The starting design is an 80-residue minibinder set against a bacterial RES domain-containing protein.

Target sequence: MRCFRLVKARHALDAFGGSGARAFGGRWNLAGTPMVYAAEALSLAALETFVHFSGEERAVAFLSYAIDIPDDAVMDLAPRDLPPDWRAEVVPASTQAVGSRWQASMQSVALRVPSVIVPSEACVLLNPEHPDTRRVTLHYPEPFSFDPRLWK

Starting design: MSEDIKEGVKKARELGLSQELIDSAVEVAELTGAKVLSVDEKGFKLEVPMKNGFKMELILPLSPEKIEAIKKWAKEVAKR

The binder's third strand pairs with a target strand, with Lys55 and Glu57 making backbone hydrogen bonds to the target's Leu138 and Tyr140. Binder residues Phe54 and Met56 rest on largely nonpolar surface alongside, while the binder's third helix lies over the target's Tyr140 and ends near its Leu13. All structures and binding changes here are a model's predictions, not observations.

## Candidate 1

The binder takes two substitutions, Phe54 to Asn and Lys66 to Arg. Phe54 packs against the target's Phe16, Pro128, Thr133, Val136 and Leu138, and Lys66 forms a salt bridge with its Glu142. The result is a large predicted loss. Arg66 keeps the bridge, but Asn54 retains only the Leu138 packing and hydrogen-bonds to Thr133's backbone. A small amide probably cannot replace a ring in this greasy hollow.

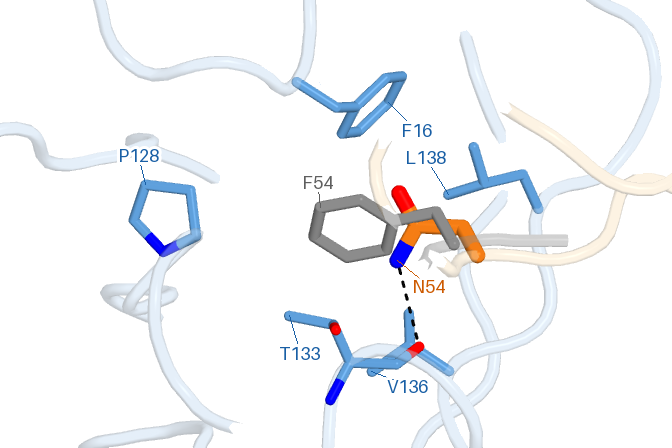
Phe54 to Asn, with the old side chain gray, the new one orange, and the target's Phe16, Pro128, Thr133, Val136 and Leu138 blue. Each close-up shows one of several predicted models, with close polar atoms joined by dashes; a bond that most other predictions lack is treated as absent in the text.

## Candidate 2

Lys55, which touches the target's Val136, changes to Glu, and Trp73, which lies on its Tyr140, changes to Tyr. This candidate comes out far behind in the prediction. Glu55 preserves the strand pairing but leaves Val136, while Tyr73 trades Tyr140 for the target's Leu13. Uncovering Tyr140 may be costly, though either substitution could be responsible.

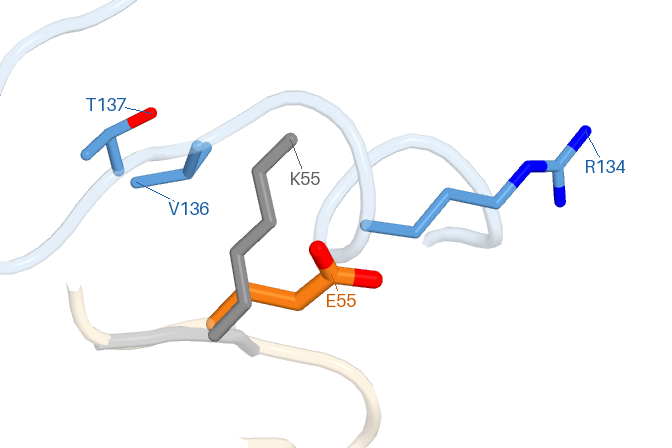
Lys55 to Glu beside the target's Arg134, Val136 and Thr137.

## Candidate 3

Glu57 to Gln alters a strand residue resting on the target's Thr137, and Val77 to Leu alters one that only grazes its Leu13. The pair yields a predicted gain and is carried forward as the running best. Gln57 keeps the same contacts without the charge, while the longer Leu77 settles against Leu13. Added nonpolar contact is a plausible cause, but the two effects cannot be separated.

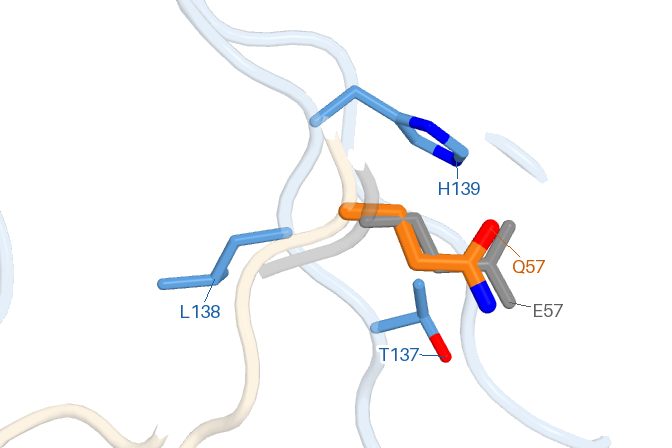
Glu57 to Gln near the target's Thr137, Leu138 and His139.

## Candidate 4

Next come Gln57 to Phe, over the target's Thr137, and Ile70 to Val, against its Tyr140. The predicted loss is large. Both new residues keep their partners, yet the binder's Met56 slips off the target's Tyr65 and Pro141, suggesting that the strand sits differently.

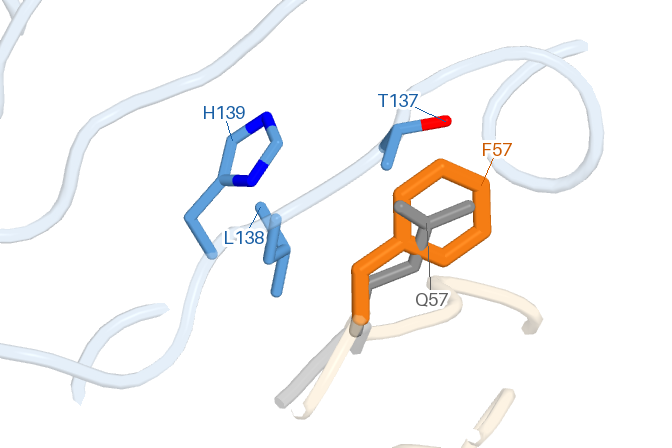
Gln57 to Phe alongside the target's Thr137, Leu138 and His139.

## Candidate 5

Lys55, which in the running best hydrogen-bonds to the backbone of the target's Arg134, becomes His. Met56, spanning the target's Tyr65 and Leu138 through Pro141, becomes Ile. The design falls well behind in the prediction. His55 finds hydrogen bonds to the target's Val136 and Thr137, but Ile56 reaches only Leu138 and Tyr140, and the binder's Gln57 loses its backbone bond to Tyr140. A shorter, branched side chain seems unable to cover methionine's ground.

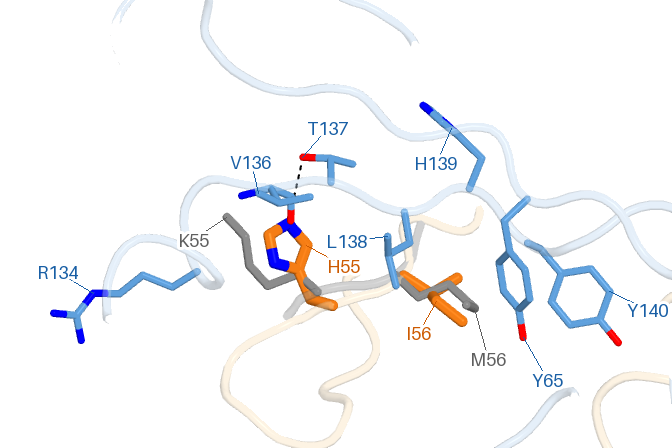
Met56 to Ile and Lys55 to His, with the target's Tyr65, Arg134 and Val136 through Tyr140.

## Candidate 6

Leu58 to Met and Ile70 to Gly change two binder residues that press on the target's Tyr140. A predicted loss follows. Met58 still meets the ring, whereas Gly70 offers only a backbone hydrogen bond. Glycine removes packing and tends to destabilize helices, either of which could contribute.

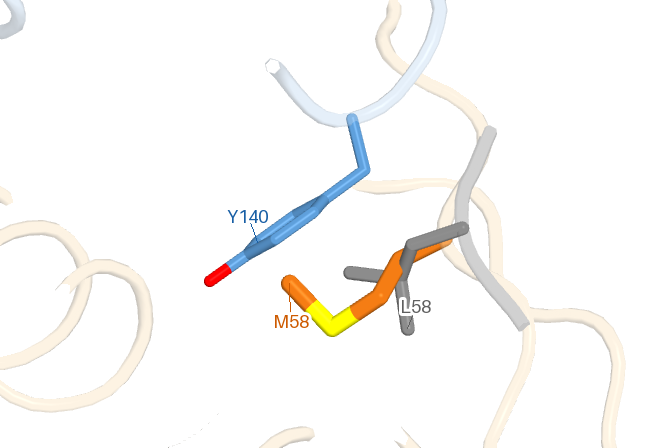
Leu58 to Met against the target's Tyr140.

## Candidate 7

Lys55 to Glu is combined with Met56 to Val, replacing the lysine bonded to the target's Arg134 and the methionine that reaches its Tyr65. The prediction puts this candidate far behind. Glu55 loses its hydrogen bonds, and Val56, like isoleucine, contacts only the target's Leu138 and Tyr140. Reach at position 56 again appears to matter.

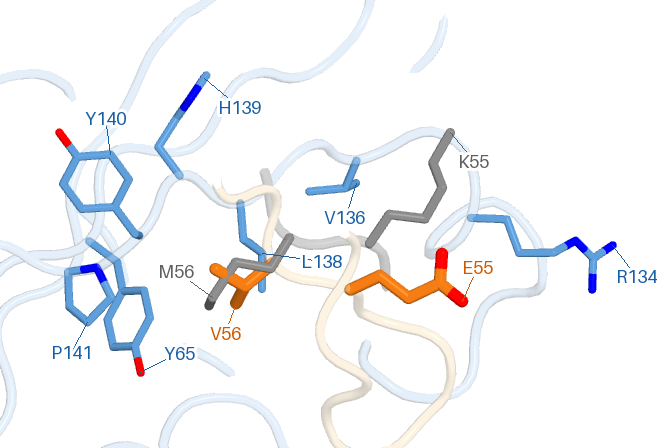
Met56 to Val and Lys55 to Glu, with target residues including Tyr65, Arg134, Leu138 and Tyr140.

## Candidate 8

Gly53, just brushing the target's Thr133 and Arg134, becomes Gln, and Lys55, bonded to Arg134, becomes Leu. Together they bring a large predicted loss. Gln53 makes a backbone bond to Arg134 and Leu55 packs against it. Farther along, however, the binder's Met56 leaves the target's Tyr65 and Pro141, and Gln57 unpairs from its Tyr140. Contacts at one end of the strand may come at the other's expense.

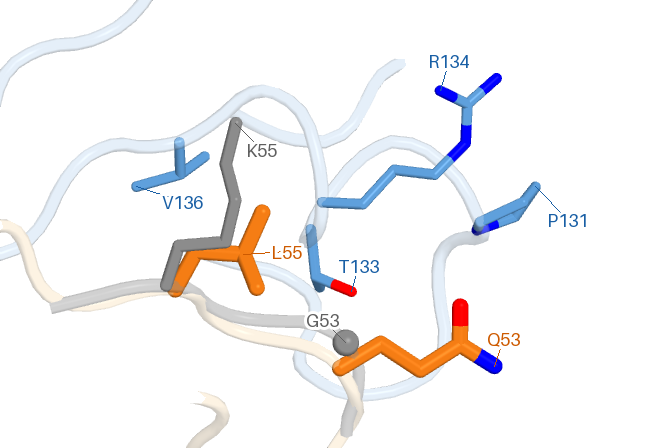
Lys55 to Leu and Gly53 to Gln near the target's Pro131, Thr133, Arg134 and Val136.

## Candidate 9

Lys55 to Glu, at the contact with the target's Arg134, is now paired with Glu76 to Ala, at the fringe of its Leu13. The prediction is essentially unchanged, and the running best stays. Glu55 drops the Arg134 bond but remains paired with the target's Leu138, while Ala76 stays peripheral. Glutamate can evidently be tolerated here, which casts suspicion on its partner substitutions in candidates 2 and 7.

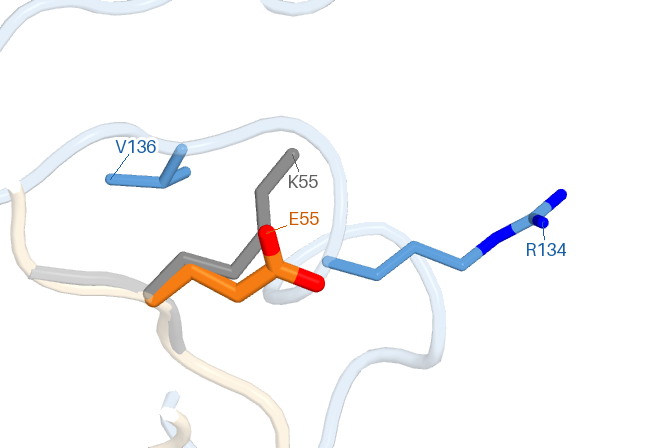
Lys55 to Glu next to the target's Arg134 and Val136.

## Candidate 10

Gly53, close to the target's Thr133 and Arg134, and Leu77, resting on its Leu13, both change to Val. The predicted loss is steep. The binder shifts, Val53 finds no lasting partner, and Val77 scarcely reaches Leu13. The binder's Asn52 and Lys55 also lose backbone bonds to the target's Thr133 and Leu138. The start of the strand may need glycine's flexibility.

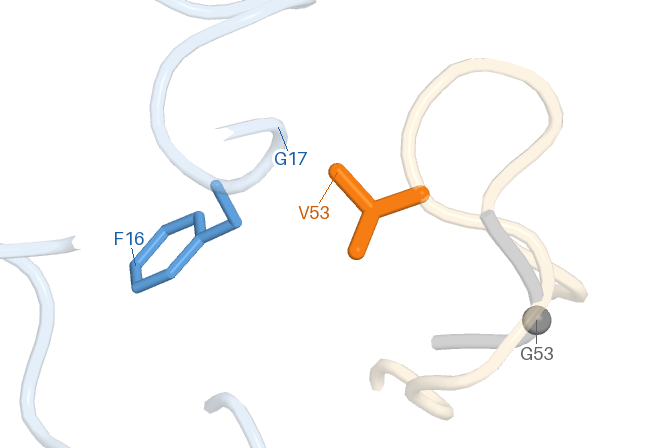
Gly53 to Val near the target's Phe16 and Gly17, with the old binder overlaid on the new pose.

## Candidate 11

Lys55 to Asp and Gln57 to Phe alter the residues paired with the target's Leu138 and Tyr140. This design comes out far behind in the prediction. The model cannot place it reliably, so contacts offer no explanation, although aspartate is generally a poor strand former.

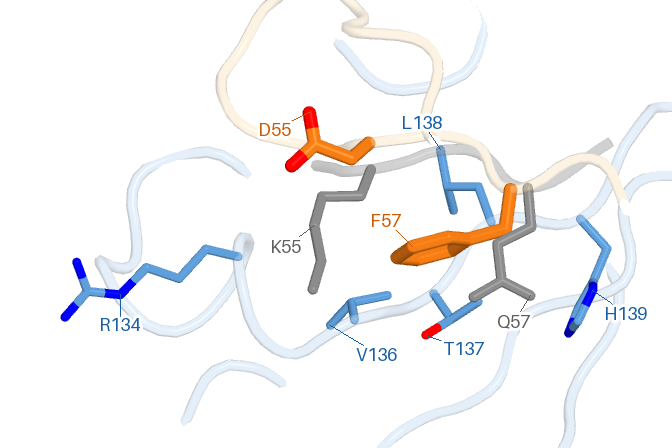
Gln57 to Phe and Lys55 to Asp, with the target's Arg134 and Val136 through His139.

## Candidate 12

Asn52, whose backbone bonds to the target's Thr133, becomes His, and Leu77, on its Leu13, becomes Met. The candidate finishes about level in the prediction and is not kept. His52 preserves the bond and adds packing on the target's Gly17 and Pro128, while Met77 still covers Leu13. Both positions seem to allow some latitude.

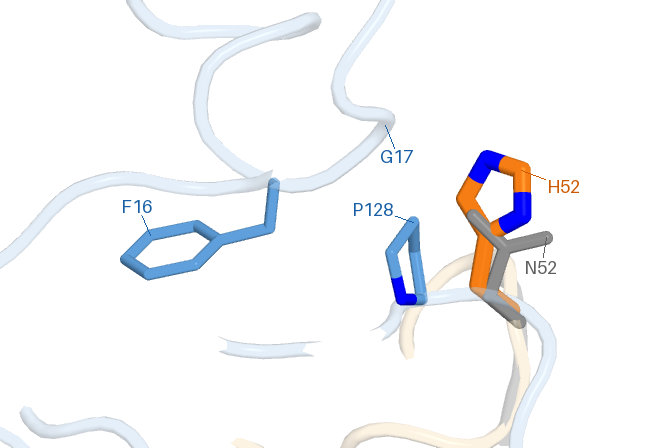
Asn52 to His beside the target's Phe16, Gly17 and Pro128.

## Candidate 13

Gln57 to Phe, above the target's Thr137, comes here with Ile70 to Asn, beside its Tyr140. The outcome is a large predicted loss. Phe57 adds contact with the target's His139 and Asn70 hydrogen-bonds to Tyr140, but the binder's Trp73 leaves that ring and Met56 loses the target's Tyr65 and Pro141. Phe57 recurs in three large losses, making it suspect, though it never appears alone.

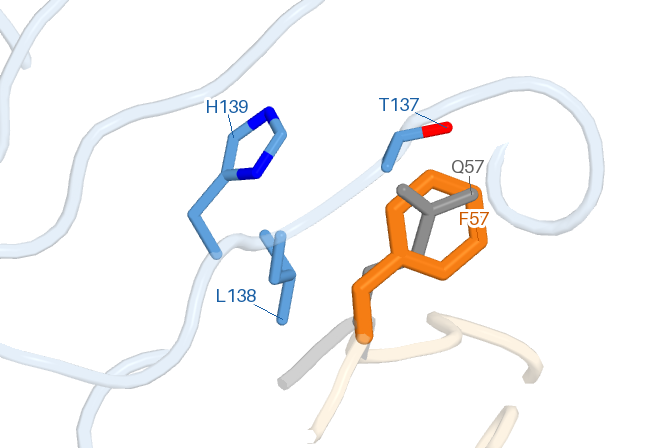
Gln57 to Phe over the target's Thr137, Leu138 and His139.

## Candidate 14

Leu58 and Trp73, both in contact with the target's Tyr140, each become Met. The prediction leaves this pair well behind. Met58 stays on the ring, Met73 turns to the target's Leu13, and the binder's Met56 loses Tyr65 and Pro141 on the target. As with tyrosine at 73, a smaller residue gives up Tyr140, so tryptophan's breadth probably matters.

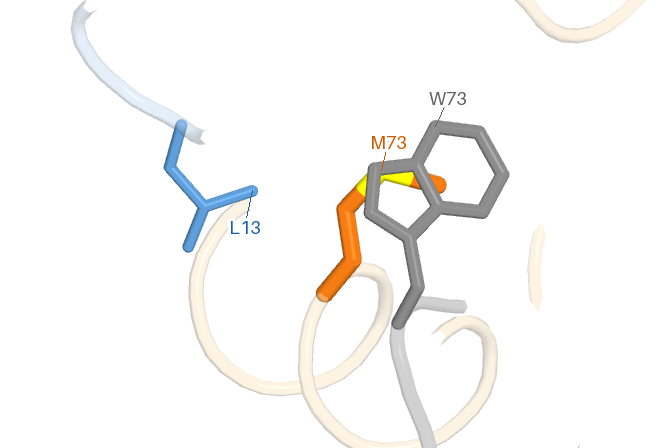
Trp73 to Met near the target's Leu13, with the old binder superimposed on the new pose.

## Candidate 15

Lys55 to Pro and Met56 to Arg replace neighbors that hold the target's Leu138 by backbone and side chain, respectively. A large predicted loss results. The binder slides, so that Ile59 now pairs with Leu138, Pro55 packs on the target's Phe16 and Leu138, and Arg56 moves to its Thr133 and Arg134. Proline lacks the amide hydrogen used in strand pairing, and arginine brings charge to a nonpolar patch, so either could drive the shift.

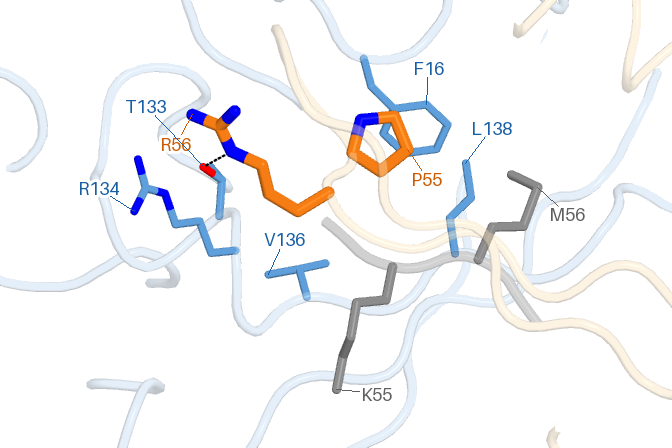
Met56 to Arg and Lys55 to Pro, with the target's Phe16, Thr133, Arg134, Val136 and Leu138, and the old binder overlaid on the new pose.

## Candidate 16

Met50 to Leu, in the binder's second strand, accompanies Ser63 to Asp, in a loop. Neither original residue consistently touches the target. The candidate comes out ahead in the prediction and becomes the running best. Leu50 lightly brushes the target's Leu138, and Asp63 stays clear. The binder's Gly53 gains a backbone bond to the target's Arg134, while Met56 gives up its Pro141. These contacts explain little, and the benefit may lie in how the binder supports its strand.

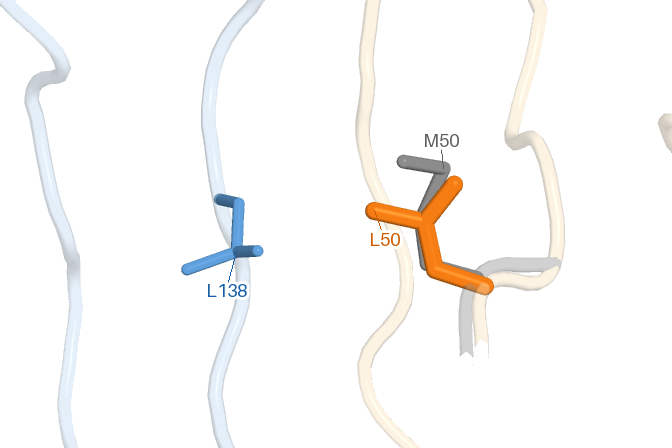
Met50 to Leu near the target's Leu138.

## Candidate 17

Leu50, at the edge of the target's Leu138, becomes Trp, and Ile70, on its Tyr140, becomes Phe. This gives a predicted loss. Trp50 packs on the target's Leu13 and Leu138, and Phe70 keeps Tyr140, but the binder's Leu77 loses Leu13. The added bulk may displace an existing contact.

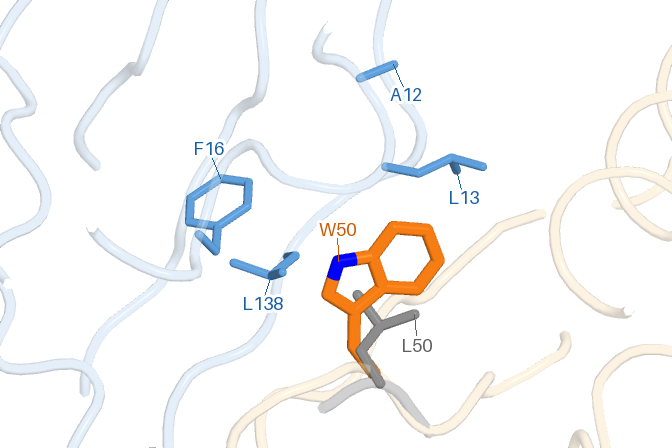
Leu50 to Trp among the target's Ala12, Leu13, Phe16 and Leu138.

## Candidate 18

Phe54 to Leu and Met56 to Glu change the side chains covering the target's Phe16 and Tyr65, on either side of its Leu138. The predicted loss is large. No dependable pose emerges, but shrinking one nonpolar anchor while charging the other is a likely cause.

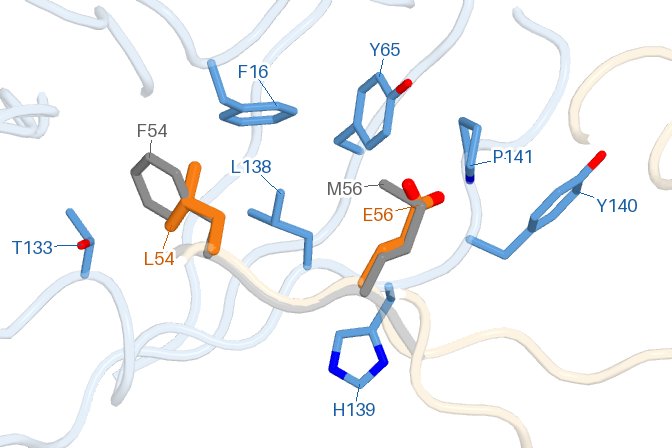
Phe54 to Leu and Met56 to Glu, with the target's Phe16, Tyr65, Thr133 and Leu138 through Pro141.

## The final design

The best design overall is candidate 16, carrying Met50 to Leu, Glu57 to Gln, Ser63 to Asp and Val77 to Leu. It comes out ahead of the start in the prediction, with a confidently modelled interface.

Final sequence: MSEDIKEGVKKARELGLSQELIDSAVEVAELTGAKVLSVDEKGFKLEVPLKNGFKMQLILPLDPEKIEAIKKWAKELAKR

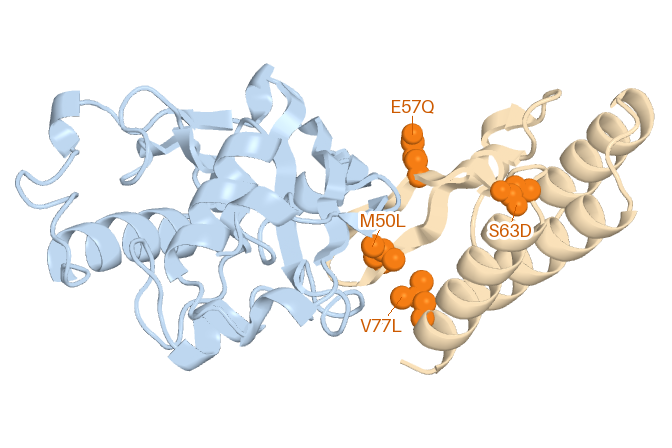
The final complex, with the target pale blue, the binder pale orange and the substituted side chains as orange spheres.

The predictions favor a binder strand paired with the target's Leu138 and Tyr140, with glycine at binder position 53 and a residue at 55 that preserves the pairing. They favor an aromatic ring at 54, in the hollow by the target's Phe16, and a long, unbranched, nonpolar side chain at 56, reaching its Tyr65. The target's Tyr140 is best covered by the binder's Leu58, Ile70 and Trp73, and its Leu13 by leucine or methionine at 77. Leu50, Gln57 and Asp63 belong to the favored combination, though their separate contributions are unknown.

With the caution that every substitution came in a pair, the predictions argue against shrinking binder residues 54, 56, 70 or 73, making 54 or 56 polar, and placing proline or aspartate at 55, phenylalanine at 57 or tryptophan at 50. They favor keeping the strand and its nonpolar anchors seated over collecting extra contacts around them.